# Side-chain replacements in a minibinder against a Cgi121-like subunit

The target was the Cgi121-like subunit of the KEOPS complex from Methanocella. Its site was a mostly helical surface, mixing hydrophobic and charged side chains, which a 78-residue minibinder engaged chiefly through its third and fourth helices.

Target sequence: MSVLIIVGGRVEIKDVRAFIARMAAIGKEHNVTIQAVNADLIAGRGHLEYAVSKAMEAFQNKTNLARDPGMEIMLYLRGKRQIEKALEMGVHPGMNNVAIAIVGDGAEDARDKVLSLLDEVDDKVVDYDHKKDEALMRLYDITSAEVEIVGRERIPLLARERSALLEFEK

Starting binder sequence: VTDQEIEDKFALLEGYPELAEFLRKAKSRIMNDPDITIEDMKEKFDDLLEFQAEMGYSEEINFLGIRIFLNTFILKLQ

Modelled complex:
């Protein structure tokens, strides 16, 4: 059973490729999967935990759509089969709120190195907050009609439901 | 949203006859009641969540039930 650690915070990313290379180096050193995602698009810790669980299961069962476990996590977050859609979940140039998943038996050993990638550690960026509603509704095609029925407080439920649809479309 | 898309999702509930029955009754009431209100729909949605919590389904099955319900609502508005 693999260990999962999720950390969050802020980082200015001037060079996305360099940032990804630094994560990859840490992942190789500790034999873990490390994936950073745009925390503004994460509907709470459980949303990211679900995506990690499904991605690892897919690799274990050899039903994965992507070659890379980190990309598989992003596919399950996005709820789409297309890699270009999953890349929408990733980091971007400039200031990022990031959530970082660290998966594997070496996750605890990798944690401090991963935190060093951040300008400021703040796990609360992973949590759902109503400030994320516009971004979540746009990304997941959540309509105002749906929100009227379920209630604004249940927007994270709808985002997670959209992510889970990938499981039924494989 | 089409009726066939909703039916395709019902097929995924093959192992969950109690949920399928609940959703079939809800769909019939929603589609066939010309007087149904938005408030009625909110109440039916809350009823679905309570039913699913009592049954103890997996998160994925709960989401499938929610999608069928909301797609029925969207179909009704069209």
């Amino acid at each position: 059973m693999s260990v999962l650690i999720i950390v969050g915070g802020r980082v200015e990313i001037k060079d996305v490729r360099a940032f990804i290379a630094r994560m990859a180096a840490i992942g190789k050193e500790h034999n873990v999967t490390i994936q950073a995602v745009n925390a503004d698009l994460i509907a709470g810790r459980g949303h990211l935990e679900y995506a990690v669980s499904k991605a690892m299961e897919a690799f274990q069962n050899k039903t994965n759509l992507a070659r890379d476990p980190g990309m598989e996590i992003m596919l399950y977050l996005r709820g789409k089969r297309q890699i270009e859609k999953a890349l929408e979940m990733g980091v971007h140039p400039g200031m990022n709120n990031v959530a970082i998943a660290i998966v594997g038996d070496g996750a605890e050993d990798a944690r401090d190195k991963v935190l060093s990638l951040l300008d400021e550690v703040d796990d609360k960026v992973v949590d759902y907050d109503h400030k994320k509603d516009e971004a979540l509704m746009r990304l997941y095609d959540i309509t105002s009609a749906e929100v009227e029925i379920v209630g604004r407080e249940r927007i994270p439920l709808l985002a997670r439901e959209r992510s889970a649809l990938l499981e039924f479309e494989k | 949203v089409t009726d066939q898309e909703i039916e395709d999702k019902f097929a995924l509930l093959e192992g969950y006859p109690e949920l399928a029955e609940f959703l079939r009754k809800a769909k019939s009431r929603i589609m066939n009641d010309p007087d149904i209100t938005i408030e009625d729909m909110k109440e039916k949605f809350d009823d679905l969540l309570e039913f699913q919590a009592e049954m103890g389904y997996s998160e994925e099955i709960n989401f499938l039930g929610i999608r069928i319900f909301l797609n029925t609502f969207i179909l009704k508005l069209q």

All structures were computed, and each reported effect rests on a computational assessment of the predicted interface rather than on measurement. Replacements were made in the binder, and each mutant was compared with the parent sequence, meaning the best design at that point.

## Contacts around target F168

The mutant carrying L12F and E60S was predicted to bind about as well as the parent sequence. Binder residues 12 and 60 both stayed against target F168. S60 kept the hydrogen bond to target Y50 and exchanged the salt bridge with target K54 for a hydrogen bond to target E167, which may have compensated. Neither replacement was kept.

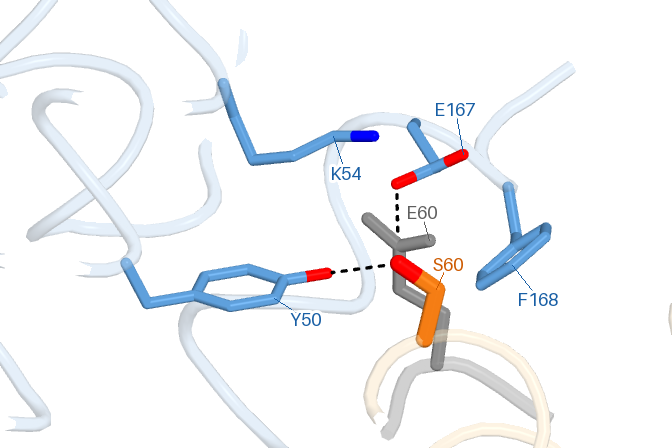
E60S beside target Y50, K54, E167 and F168, with the old side chain in gray, the new one in orange and target residues in blue. Only one of the repeated predictions is pictured each time, with dashes for its possible hydrogen bonds; the discussion ignores those that don't recur across predictions.

## Helix 3 and target residues 148 to 154

Under K42L, predicted affinity fell sharply, and the lysine was retained. K42 had rested against target E148 and I149, whereas leucine met I149 and V150, and binder F45 shifted from target I149 to L157. A long, positive side chain may better suit the acidic edge of this hydrophobic patch.

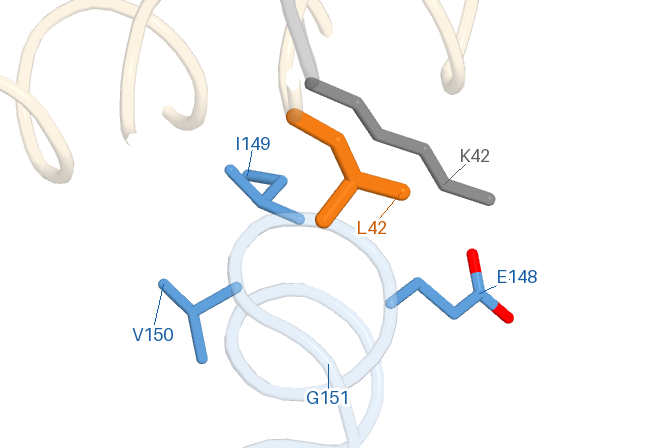
K42L with target E148, I149, V150 and G151.

The binder with D46E was a stronger predicted hit and became the parent sequence. Aspartate and glutamate each formed a salt bridge with target R154. Glutamate reaches one methylene further, but the contacts alone did not explain the gain.

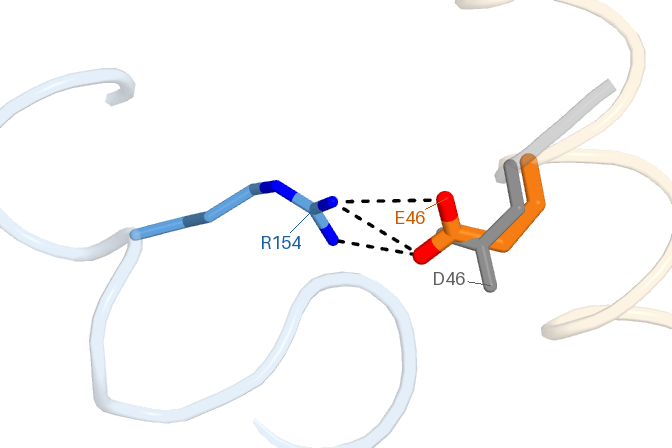
D46E with target R154.

F45H gave a weaker predicted binder and was discarded. Histidine touched the same target residues as phenylalanine: I149, V150 and R154. Its smaller, more polar ring was presumably a poorer cover for the aliphatic side chains there.

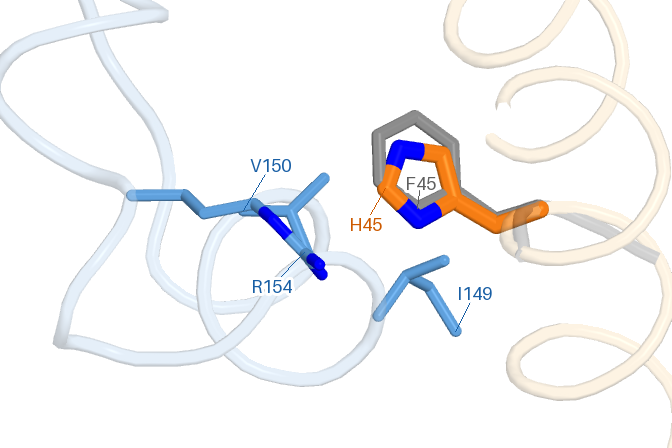
F45H with target I149, V150 and R154.

Under F45R and L70A together, modelled affinity dropped steeply, and neither was kept. Arginine hydrogen-bonded to the backbone of target I149 and V150 but brought positive charge close to target R154. Alanine scarcely reached target I149 and V150, which L70 had covered. Binder F69 and I74 gained contact with target I149 as binder I38 and M41 lost it. Charge repulsion, reduced hydrophobic packing or both could have been responsible.

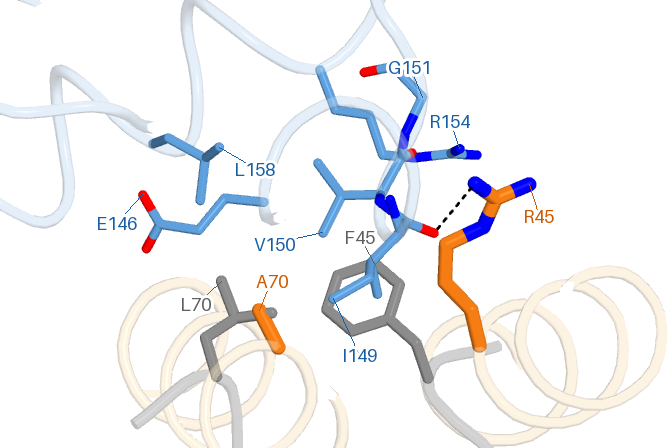
F45R and L70A with target E146, I149, V150, G151, R154 and L158.

## Helix 4 and the neighboring contacts

The binder with L12I and F63Y was a comparable hit in the prediction, so the parent sequence stood. Isoleucine preserved the contact with target F168, and tyrosine lay across target L157, R160, E161 and A164 just as phenylalanine had, consistent with conservative changes.

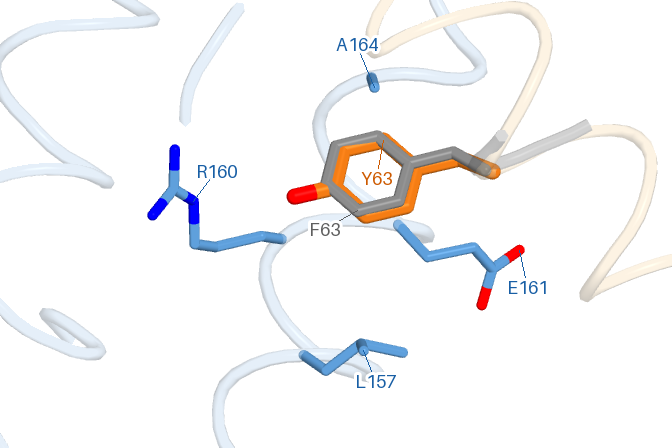
F63Y with target L157, R160, E161 and A164.

E46L with I74K was computed to be a neutral change and was not adopted. Leucine gave up the salt bridge and only grazed target R154. Lysine added a salt bridge to target E146, which I74 had simply touched, but also approached the positive target R162. These gains and costs may have cancelled, or each may have been small.

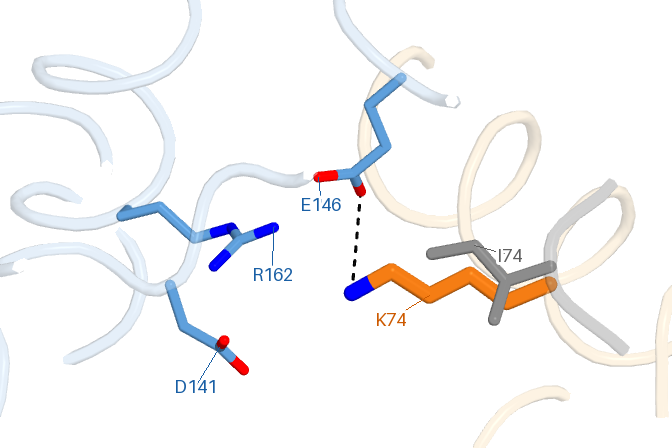
I74K with target D141, E146 and R162.

Under E46A and F63Y, predicted affinity held steady, and the parent sequence was unchanged. Alanine made no lasting contact with the target, while tyrosine stayed on target R160, E161 and A164 but left L157. The result suggested that the bridge from binder E46 to target R154 was dispensable.

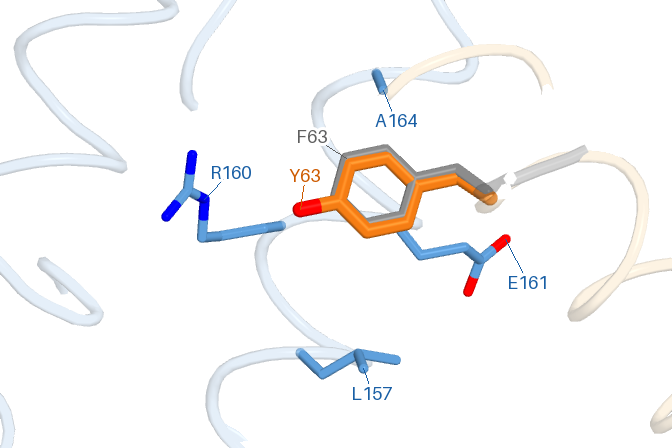
F63Y beside target L157, R160, E161 and A164.

## Surfaces around target I149 and E161

The binder with F45M was a weaker predicted hit and was set aside. Methionine still contacted target I149 and V150 but no longer R154. Hydrophobicity alone thus seemed insufficient, and a flexible chain may have filled the space less well than a broad, rigid ring.

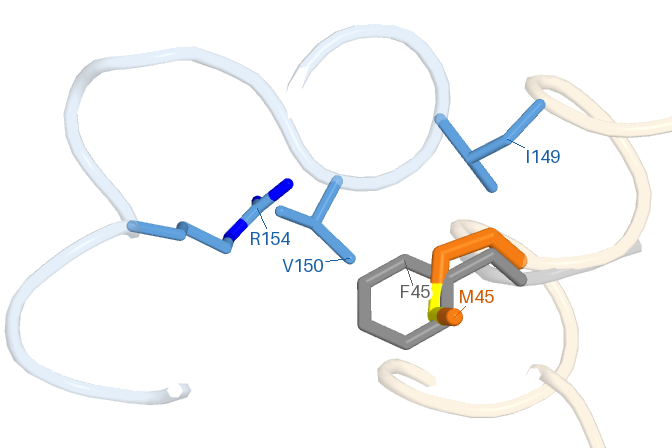
F45M with target I149, V150 and R154.

F63A with F73V gave a better predicted binder, and both entered the parent sequence. Where F63 had spanned target L157, R160, E161 and A164, alanine sat against E161 and L165. Valine kept the contact of F73 with target I149 but not A145. Elsewhere, binder L49, E59 and E60 gained contacts with target L157, Y50 and E167, respectively, while binder M41 left target I149 and binder F45 left target R154. Removing bulk may have let the helices settle more favorably, although neither replacement was tested alone.

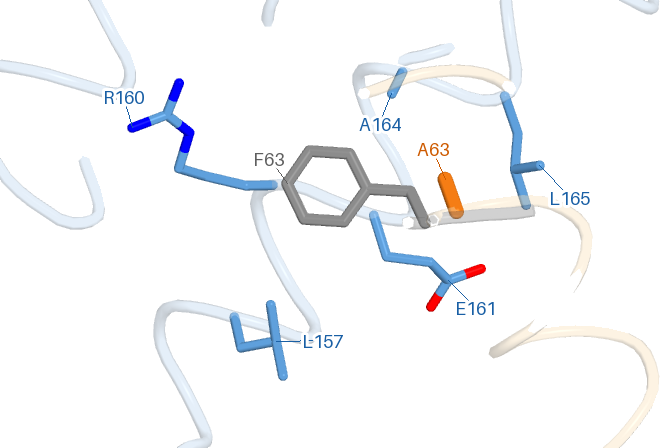
F63A with target L157, R160, E161, A164 and L165.

Under F45E, computed affinity fell far below that of the parent sequence, and phenylalanine stayed. Glutamate remained on target I149, lost V150 and formed a salt bridge with R154, while binder E46 lost its own bridge to that arginine. The mutant apparently traded one ion pair for another at the cost of placing a charge on a hydrophobic surface.

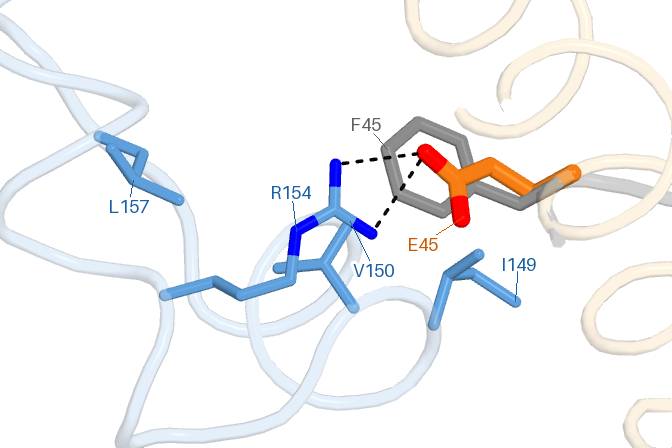
F45E with target I149, V150, R154 and L157.

## Charged contacts at target K54 and R154

The binder with E60S alone was a far weaker predicted hit and was rejected. E60 had formed a hydrogen bond to target Y50 and a salt bridge with K54, and had lain against E167 and F168. The mutant could not be placed reliably on the target, leaving its contacts unknown. Because the same replacement had been tolerated alongside L12F in the starting sequence, its effect appeared to depend on context. The binder may have relied more on E60 once F63 and F73 were gone, or F12 may have compensated earlier.

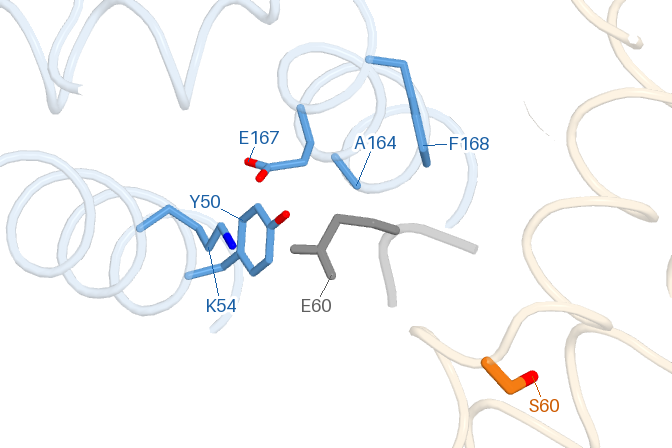
E60S, laid onto the earlier design's pose, with target Y50, K54, A164, E167 and F168.

E46H was predicted to be neutral and was not carried forward. Histidine made only marginal contact with target R154 in place of the salt bridge, and binder I61 lost contact with target F168. This single replacement supported the inference that position 46 did not need an ion pair.

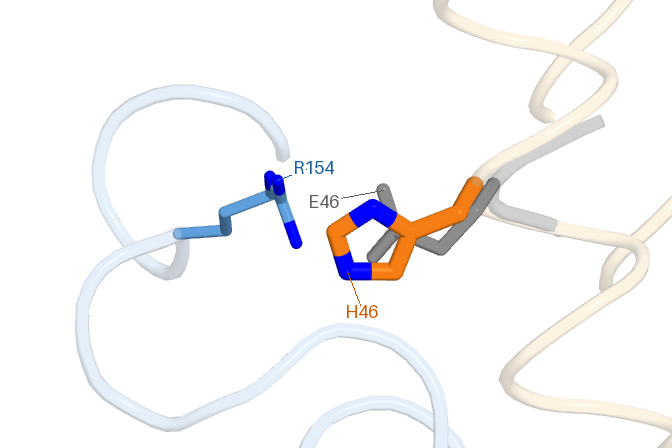
E46H with target R154.

## Packing around target V150 and L157

Under L70I, expected affinity was essentially unchanged, and leucine was retained. Isoleucine met target E146 and V150 but no longer I149, and binder I38, F45 and I74 also shed contacts. A differently branched aliphatic side chain of the same size appeared adequate.

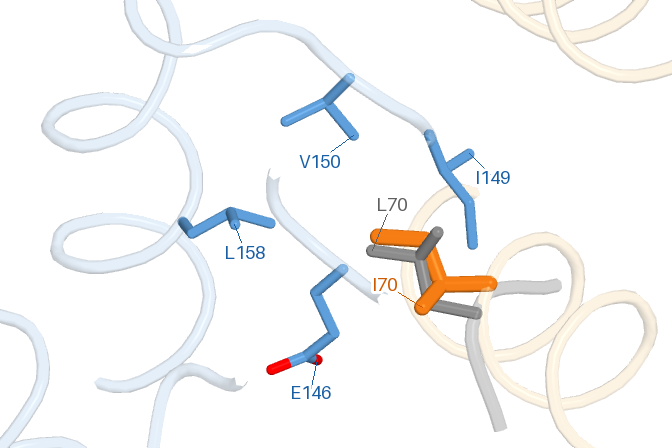
L70I with target E146, I149, V150 and L158.

The binder with L49E and I66Y was modelled as comparable to the parent sequence, and neither replacement was adopted. Glutamate exchanged the packing of L49 against target R154 and L157 for a salt bridge with R154, and binder E46 again lost its bridge. Tyrosine kept the contact of I66 with target L157 but not E161. Giving the arginine a different partner seemed to bring no net benefit.

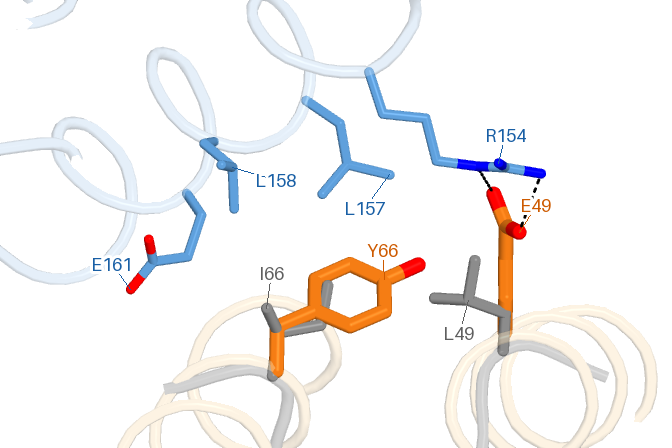
I66Y and L49E with target R154, L157, L158 and E161.

## The interface as a whole

The best design carried D46E, F63A and F73V. It was predicted to bind far better than the starting sequence, and its interface was modelled with confidence.

Final binder sequence: VTDQEIEDKFALLEGYPELAEFLRKAKSRIMNDPDITIEDMKEKFEDLLEFQAEMGYSEEINALGIRIFLNTVILKLQ

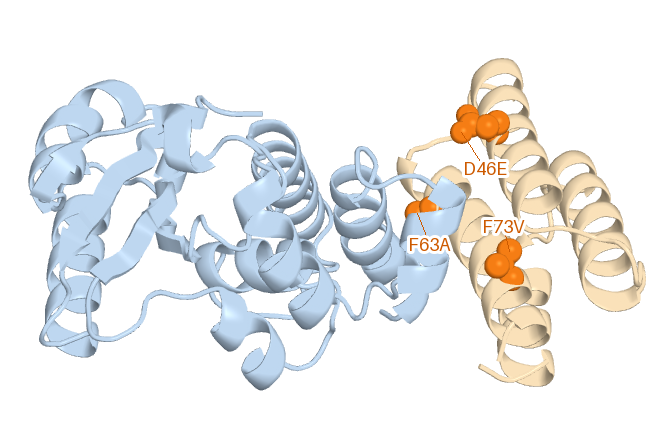
The whole final complex, with the target in pale blue, the binder in pale orange and the side chains that differ from the start as orange spheres.

The predictions favored a nonpolar aromatic ring at binder position 45, over target I149 and V150, and lysine at position 42, beside target E148. In the final background they also favored glutamate at position 60, facing target Y50 and K54. Small side chains at binder positions 63 and 73 were preferred as a pair, and position 70 accepted leucine or isoleucine. Binder R67 bridged target E146 and E161 but was never varied. Glutamate outperformed aspartate at binder position 46, although side chains lacking its salt bridge did about as well.

The predictions argued against polar, charged or flexible side chains at binder position 45, leucine at 42 and, in the final background, serine at 60. No mutant that introduced a new salt bridge improved predicted binding, so covering the target's hydrophobic patch appeared to matter more than adding ion pairs around it.